The target is a DUF4783 domain-containing protein from Bacteroidales.

Target sequence: MKCTLKPENMKSKIMAVTWMFLLLATVAYSQDVVQETSNAFRTGDTAKLVQVMSDKVQIILNGQQQQLAKDAAGKKLSDFFSRNKPASFSVIHQSQKGTSGYMIGQLKTQSGDFRVHCLIASNANKNKITQIRIEKL

Starting nanobody, numbered sequentially along the chain: QVQLVESGGGLVQVGGSLRLSCVVSGSSFDFYMMGWYRQAPGKRREMVADIADDGVTFYAGSVKGRFTISRDNAKKTSYLQMNNVKPEDTGVYYCRLDGRNSYWGQGTQVTVSS

The two are predicted to dock like this:
């Protein structure tokens, strides 16, 4: 009698591993912009913030609202970070509903604490920040 | 076009209560945050309270425990219940909406008298 090894166990393990990677990738995509934005605020990394911005983004600082191209928004945030060096950032709340979402964080700096609101739009499987609001506490 | 109409402002005695309303017209009710800000004479506009679309609330420390924000999505309305008001609560109160765009109301005056 010849023993024939069926590849069913190999295919099942490959499919299970593939499913695990797909699940991990799905979770990573759903949280990428929030985590990247949080890390960027924590370190004052405006280049990373620009990477996750839409081409035009609304910036609200000290109650003053501006619609800016993302590179100009990055420059304005770089000025903000130069005067308010980050010490920590924590996400207080976040939500995603369909193609729209938001995150709310508390930014602690050497010069005081701020509430940060970011609006997030989902388009073509890409999450982009469309608004950043920073308000002193 | 989105419009915000505040109402309920006026004169209130120290320790009294007042309820502010903000009615939204001209849009779908897909705003993620509704809020109330205030500005006293000679001061910057400050956050008073925010309410997220899932009902989570945030308050300035100076009003926590005295003020309550709520929203009624069916009526496209946010409310600010102001209890045990203090002279420091005097100012112009502005409704704010945050969504794809952000909007301010024109403001309603609240004056706390002794």
């Amino acid at each position: 009698m010849k023993c024939t090894l069926k590849p069913e166990n190999m295919k099942s393990k490959i499919m299970a591993v593939t499913w695990m990677f797909l699940l991990l990738a799905t979770v990573a995509y759903s949280q990428d912009v929030v985590q990247e934005t949080s890390n960027a605020f924590r370190t004052g990394d405006t280049a990373k913030l620009v990477q996750v911005m839409s081409d035009k983004v609304q910036i609200i600082l000290n109650g003053q609202q501006q619609q800016l191209a993302k590179d100009a928004a990055g420059k304005k945030l770089s000025d903000f970070f130069s005067r308010n060096k980050p010490a920590s950032f924590s996400v207080i709340h976040q939500s995603q509903k369909g193609t729209s979402g938001y995150m709310i964080g508390q930014l602690k700096t050497q010069s005081g604490d701020f509430r940060v609101h970011c609006l997030i739009a989902s388009n073509a499987n890409k999450n982009k920040i469309t608004q950043i609001r920073i308000e002193k506490l | 076009q989105v419009q915000l109409v505040e109402s309920g402002g006026g004169l209130v005695q120290v320790g009294g209560s007042l309820r502010l309303s903000c009615v939204v017209s001209g849009s779908s009710f897909d705003f993620y945050m509704m809020g109330w800000y205030r500005q006293a004479p000679g001061k910057r506009r400050e956050m008073v309270a925010d309410i997220a679309d899932d009902g989570v609330t945030f308050y300035a420390g100076s009003v926590k425990g005295r003020f309550t924000i709520s929203r009624d999505n069916a009526k496209k309305t946010s409310y600010l219940q102001m209890n045990n008001v203090k002279p420091e609560d005097t100012g112009v109160y502005y409704c704010r909406l945050d969504g794809r765009n952000s909007y301010w109301g024109q403001g309603t005056q609240v004056t706390v008298s002794s």

Every structure and binding outcome described here is a computed prediction, not a measurement.

Q: Is the D53F+F58E+S102N mutant predicted to be a stronger or weaker binder than the starting design?

A: Weaker. In the starting binder's CDR2, D53 forms a salt bridge with target K97 and a hydrogen bond with Y102, while F58 rests against target I92, I104 and R115. S102, in CDR3, hydrogen-bonds to target Q131. The mutant cannot be placed reliably on the target, and no single swap can be blamed. The starting design remains the current lead.

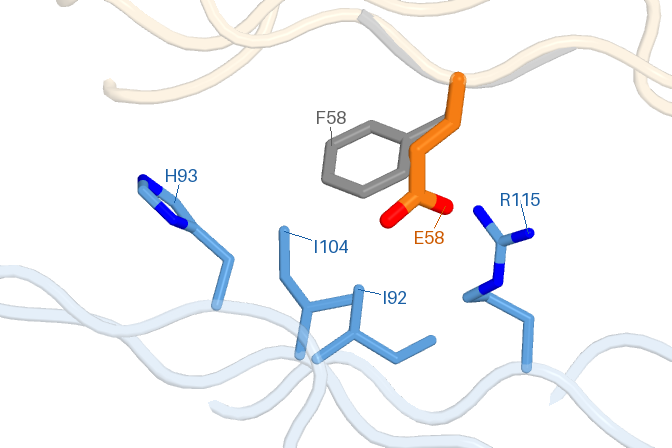
F58E near target I92, H93, I104 and R115, with the old side chain gray, the new one orange and target residues blue. Here and below, any dashes link polar atoms that lie close in one sampled model; only those that persist from model to model count as bonds in the text.

Q: If the current lead acquired V56S, in which direction would predicted binding move?

A: Probably nowhere; it stays about flat. V56, in CDR2, leans on target H93. The smaller, polar serine only grazes that ring, but binder A52 now lies against it, which may make up the difference. The swap is not kept.

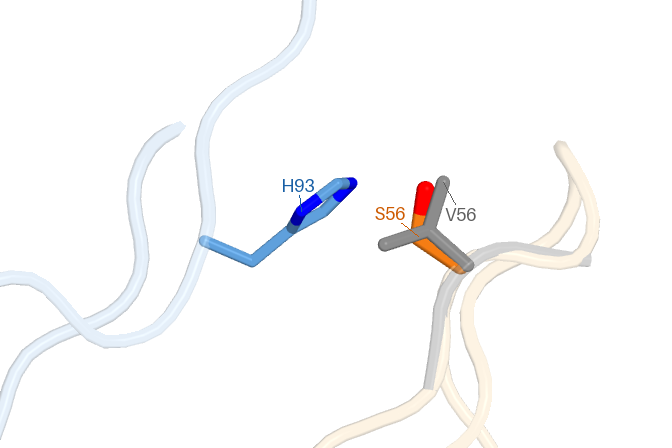
V56S beside target H93.

Q: Evaluate D53L+F58E+G99W: better binder, worse binder, or equivalent?

A: A worse binder, by prediction. Binder positions 53 and 58 again lose their charged and aromatic side chains, respectively, and a bulky tryptophan replaces CDR3's G99, which only brushed target L119 and Q131. No dependable binding arrangement emerges. Both triple mutants contain F58E, but neither isolates it. The current lead stands.

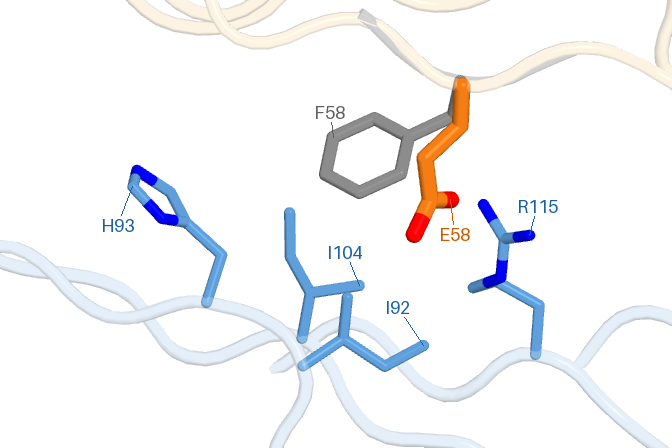
F58E with target I92, H93, I104 and R115.

Q: What is the predicted effect of D53N on complex formation with the target?

A: It leaves complex formation about unaffected. Asparagine has nearly the shape of aspartate but no charge. The salt bridge to target K97 and the hydrogen bond to Y102 disappear, and binder N53 finds no lasting partner. The contacts do not explain why this costs so little. D53 stays.

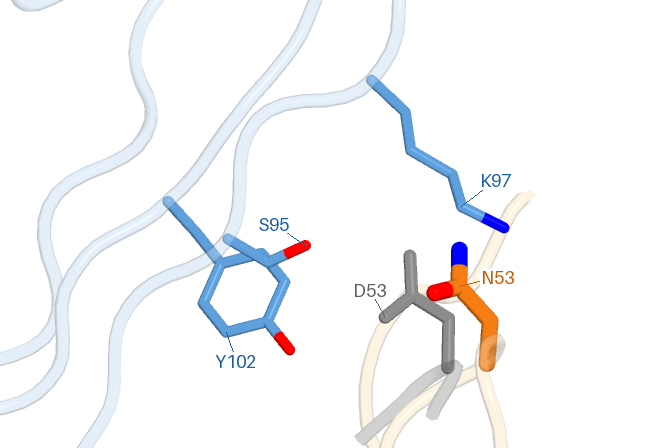
D53N near target S95, K97 and Y102.

Q: Does N101S make this binder stickier to the target?

A: No, it is predicted to be about equally sticky. Binder position 101 lies in CDR3 but makes no consistent contact with the target as either asparagine or serine, so there is apparently little to gain or lose. The current lead is unchanged.

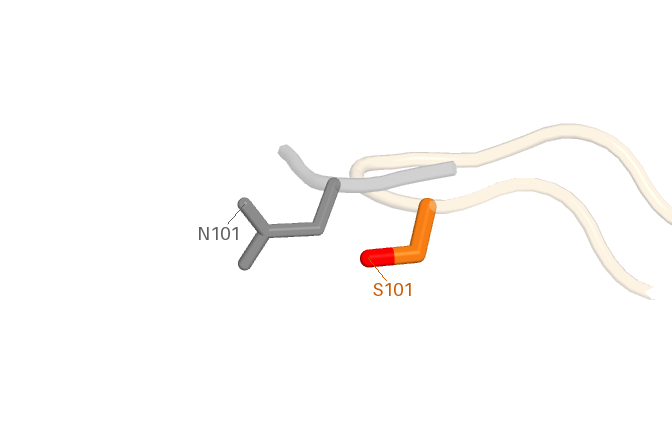
N101S, with no target residue close enough to draw.

Q: Is the D53T mutant expected to be a stronger or weaker binder than the current lead?

A: Weaker. Threonine cannot replace the binder's salt bridge to target K97, and the mutant's position on the target becomes uncertain. Losing the charge is unlikely to be the whole reason, since asparagine was tolerated. Threonine's branching close to the backbone may also suit this CDR2 site poorly. The swap is dropped.

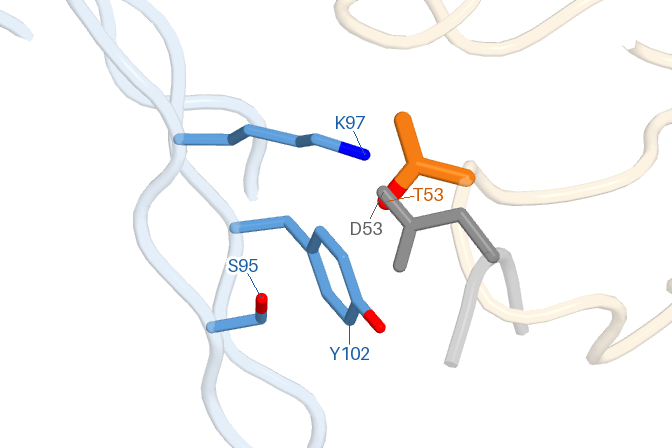
D53T near target S95, K97 and Y102.

Q: Suppose the current lead acquires D53F by itself. Which way would modelled binding move?

A: Downward, most likely. A large nonpolar ring replaces the carboxylate that engaged target K97 and Y102, and no convincing complex results. This swap alone is therefore enough to hurt, though the other swaps in the first mutant may have hurt too. The site seems to prefer aspartate's shape and polarity, and the binder keeps D53.

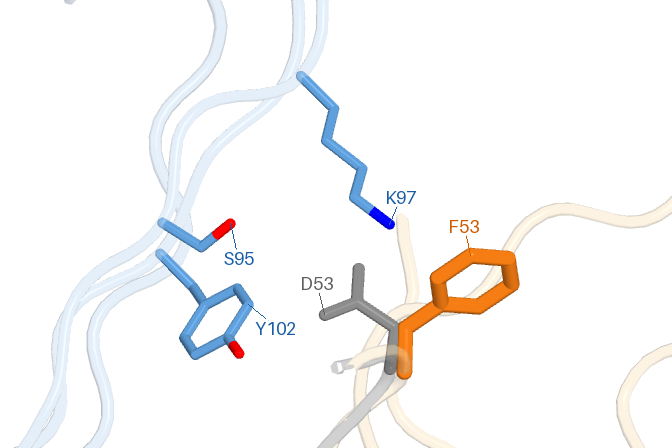
D53F alongside target S95, K97 and Y102.

Q: How does A52L rate: better binder, worse binder, or equivalent?

A: A far better binder, in the prediction. A52, in CDR2, only just reaches target H93 and Y102. Leucine nestles against both rings and against I104, probably filling hydrophobic space that alanine left empty.

Other contacts rearrange. Binder R96 gains a hydrogen bond to target Q65, while binder M33 leaves target I104, binder V56 leaves target H93, and binder D98 loses its salt bridge to target R133. The gains evidently outweigh these losses, and this mutant becomes the current lead.

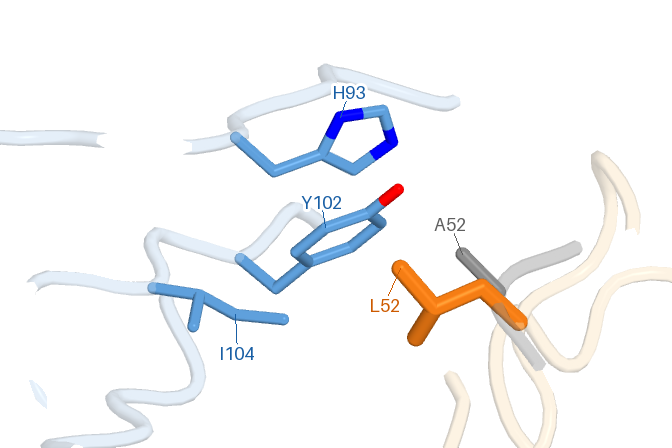
A52L with target H93, Y102 and I104.

Q: How is F58H predicted to affect complex formation?

A: Complex formation is strongly disfavoured. In the current lead, F58 lies against target I104, R115 and H117. Histidine contacts I92 and R115 instead, and the binder shifts. Its Y32 reaches target I104, but its M47 leaves target E135, its L52 leaves target Y102, and its D50 loses a salt bridge to target R133. A smaller, more polar ring seems unable to hold the binder in the same place, so F58 is retained.

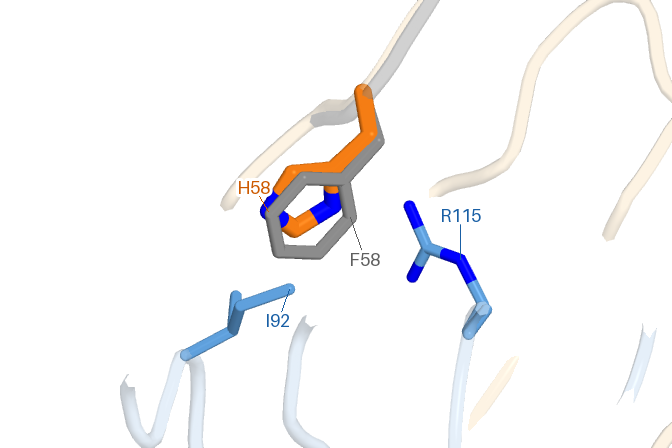
F58H beside target I92 and R115.

Q: With L52 now in place, does D53N make the binder stickier?

A: No, it is predicted to be far less sticky. The binder gives up its salt bridge to target K97 and no longer settles into a trustworthy position. The same swap was neutral in the starting design, so tolerance depends on the surrounding sequence. Perhaps the fit created by neighbouring L52 relies more heavily on this charge pair. D53 is kept.

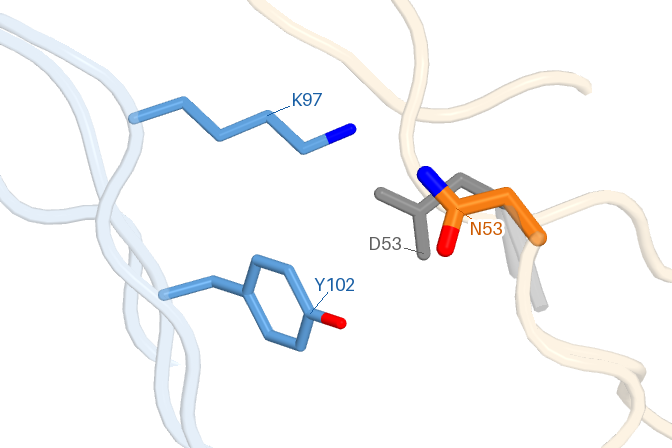
D53N near target K97 and Y102.

Q: Should the D98G mutant be a stronger or weaker binder than the current lead?

A: Weaker, as computed. D98, in CDR3, sits against target L119, and glycine has no side chain to maintain that contact. Binder Y32 gains a hydrogen bond to target H117, but binder R96 loses its bond to target Q65. Glycine may also loosen the loop that presents R96. The swap is set aside.

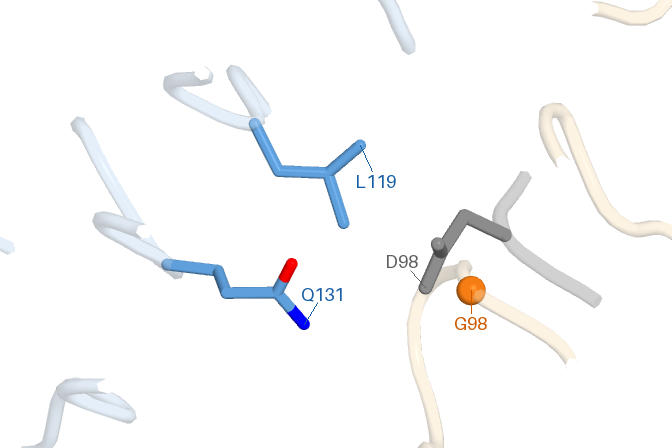
D98G with target L119 and Q131.

Q: If D30L were added to the current lead, where would predicted binding go?

A: Upward, most likely. D30, in CDR1, has only a glancing contact with target K97, and leucine has no persistent target contact at all. The interface offers no direct explanation for the gain, although an effect on the loop's shape is possible. D30L joins A52L in the current lead.

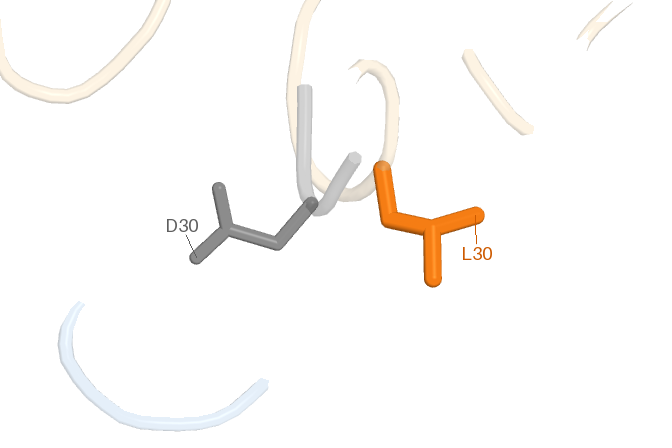
D30L, with no target residue near enough to show.

Q: Evaluate F31W+D50L+R96L: better, worse, or equivalent as a binder?

A: Predicted to be far worse. F31, in CDR1, has no regular target partner, but binder D50 forms a salt bridge with target R133, and binder R96 hydrogen-bonds to target Q58 and Q65. Leucine can make neither kind of interaction, and the mutant has no well-defined placement. Those polar losses are a plausible cause, though the individual effects cannot be separated. None of the swaps is kept.

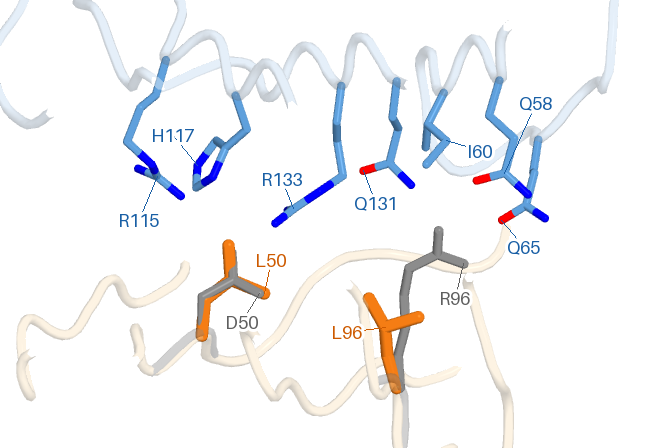
R96L and D50L among target Q58, Q65, R115, H117 and R133.

Q: What outcome is predicted for complex formation with R96Q alone?

A: Complex formation is heavily disfavoured. Arginine's long side chain reaches from CDR3 to hydrogen-bond with target Q58 and Q65. Glutamine, shorter and uncharged, loses those bonds and merely skims target R133. Being polar is apparently not enough here; arginine's reach and hydrogen-bond donors seem to matter. The binder keeps R96.

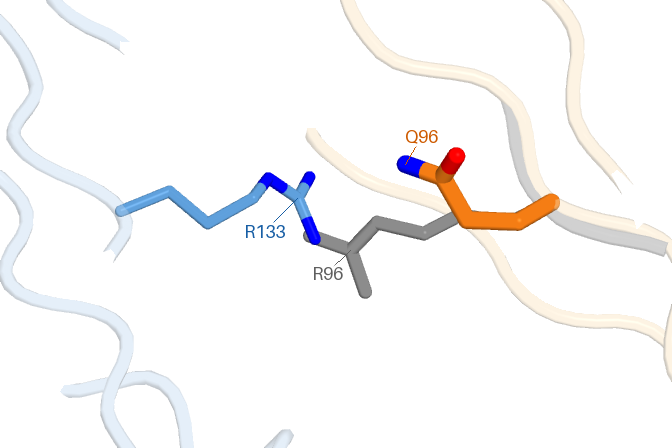
R96Q beside target R133.

Q: Does D53N+R96H+S102I make the binder stickier to the target?

A: No, far less sticky in the model. Binder N53 keeps only faint contact with target K97 and Y102, and binder H96 gives up target Q58 and Q65 for a light touch on R133. Binder I102 trades serine's hydrogen bond to target Q131 for packing against I60, Q131 and R133.

The binder also moves, separating its M47 from target E135 and its D98 from target L119. The result agrees with the earlier losses at positions 53 and 96, but does not reveal what S102I would do alone. The current lead holds.

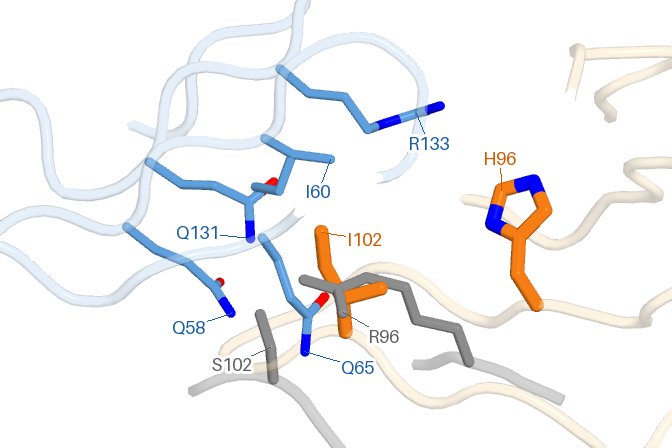
S102I and R96H with target Q58, I60, Q65, Q131 and R133.

Q: Is the Y32L mutant predicted to be a stronger or weaker binder than the current lead?

A: Stronger. In the starting design, CDR1's Y32 lay against target Y102 and L119, but in the current lead it has no stable target contact. Leucine makes none in this mutant either, so the contacts leave the improvement unexplained. Y32L is carried forward with D30L and A52L.

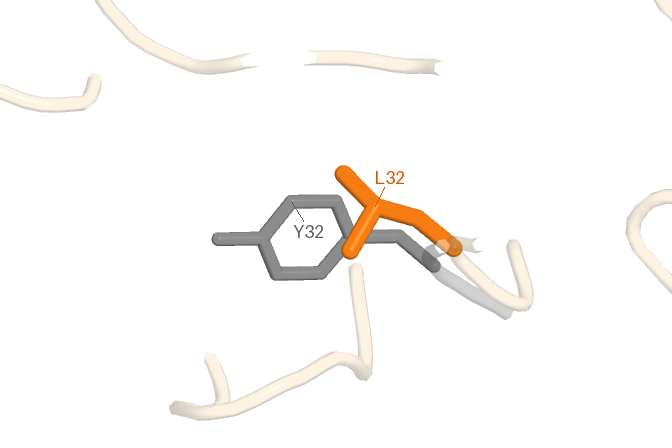
Y32L, with no target residue within drawing range.

Q: If the current lead took on F31M+M34Q+R100K, in which direction would computed binding move?

A: Upward, most likely. Binder positions 31 and 34, in CDR1, lack sustained target contacts both before and after. In CDR3, R100 hydrogen-bonds to target N123 and T99, including the latter's backbone, whereas lysine only brushes T99 and S100. Losing these bonds does not account for a gain, and no one swap can take the credit. All three are kept.

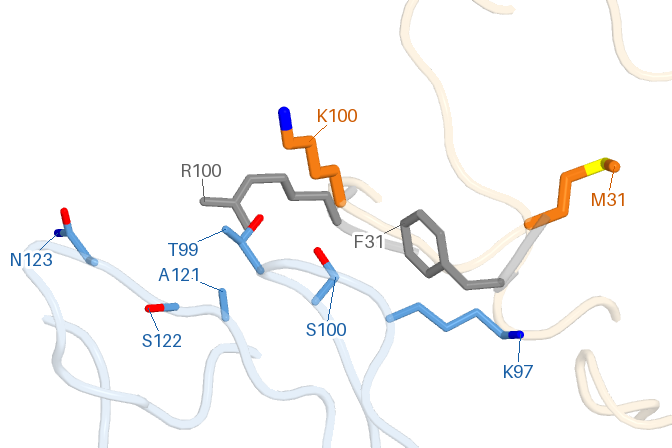
R100K and F31M near target K97, T99, S100 and N123.

Q: Which design is best overall?

A: This last mutant, D30L+F31M+Y32L+M34Q+A52L+R100K. It is predicted to bind far better than the starting design, with a confidently modelled interface in which binder L32 now lies against target K97, S100, G101 and Y102.

Final sequence: QVQLVESGGGLVQVGGSLRLSCVVSGSSFLMLMQGWYRQAPGKRREMVADILDDGVTFYAGSVKGRFTISRDNAKKTSYLQMNNVKPEDTGVYYCRLDGKNSYWGQGTQVTVSS

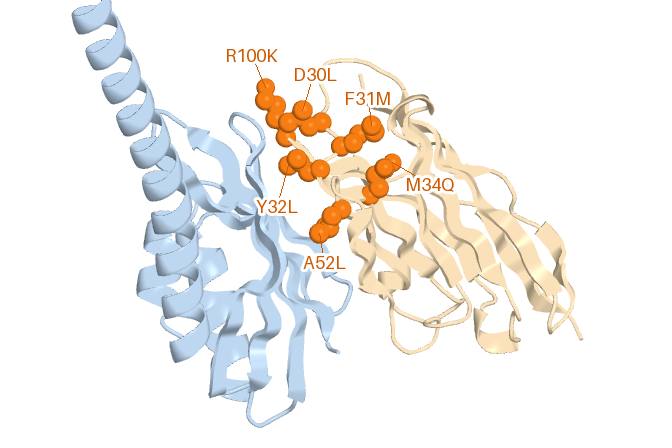
The whole final complex, with the target pale blue, the binder pale orange and the side chains that differ from the start as orange spheres.

Q: What does this target want from a binder?

A: The predictions favour hydrophobic packing on the target's strands, supported by specific polar contacts. In CDR2, that means leucine at 52 against target H93, Y102 and I104, and phenylalanine at 58 against target I92, I104, R115 and H117. Between them, aspartate at 53 pairs with target K97 and hydrogen-bonds to Y102. Binder D50 pairs with target R133, although it is never swapped alone.

In CDR3, they favour arginine at 96 to reach target Q65, and aspartate over glycine at 98 against target L119. Binder D98 and S102 also hydrogen-bond to target Q131. From the framework, Y37, R44 and W104 hydrogen-bond to target R133, the N62 backbone and Q65, respectively, and M47 rests on target E135; these positions are untested. Leucines at 30 and 32 in CDR1 are favoured for less obvious reasons, while 56 and 101 tolerate serine in the starting design.

The predictions argue against a smaller, more polar ring at binder position 58, a shorter side chain at 96, glycine at 98, and any of the tested replacements for D53 apart from asparagine in the starting design. Once L52 is present, even that close substitute is disfavoured.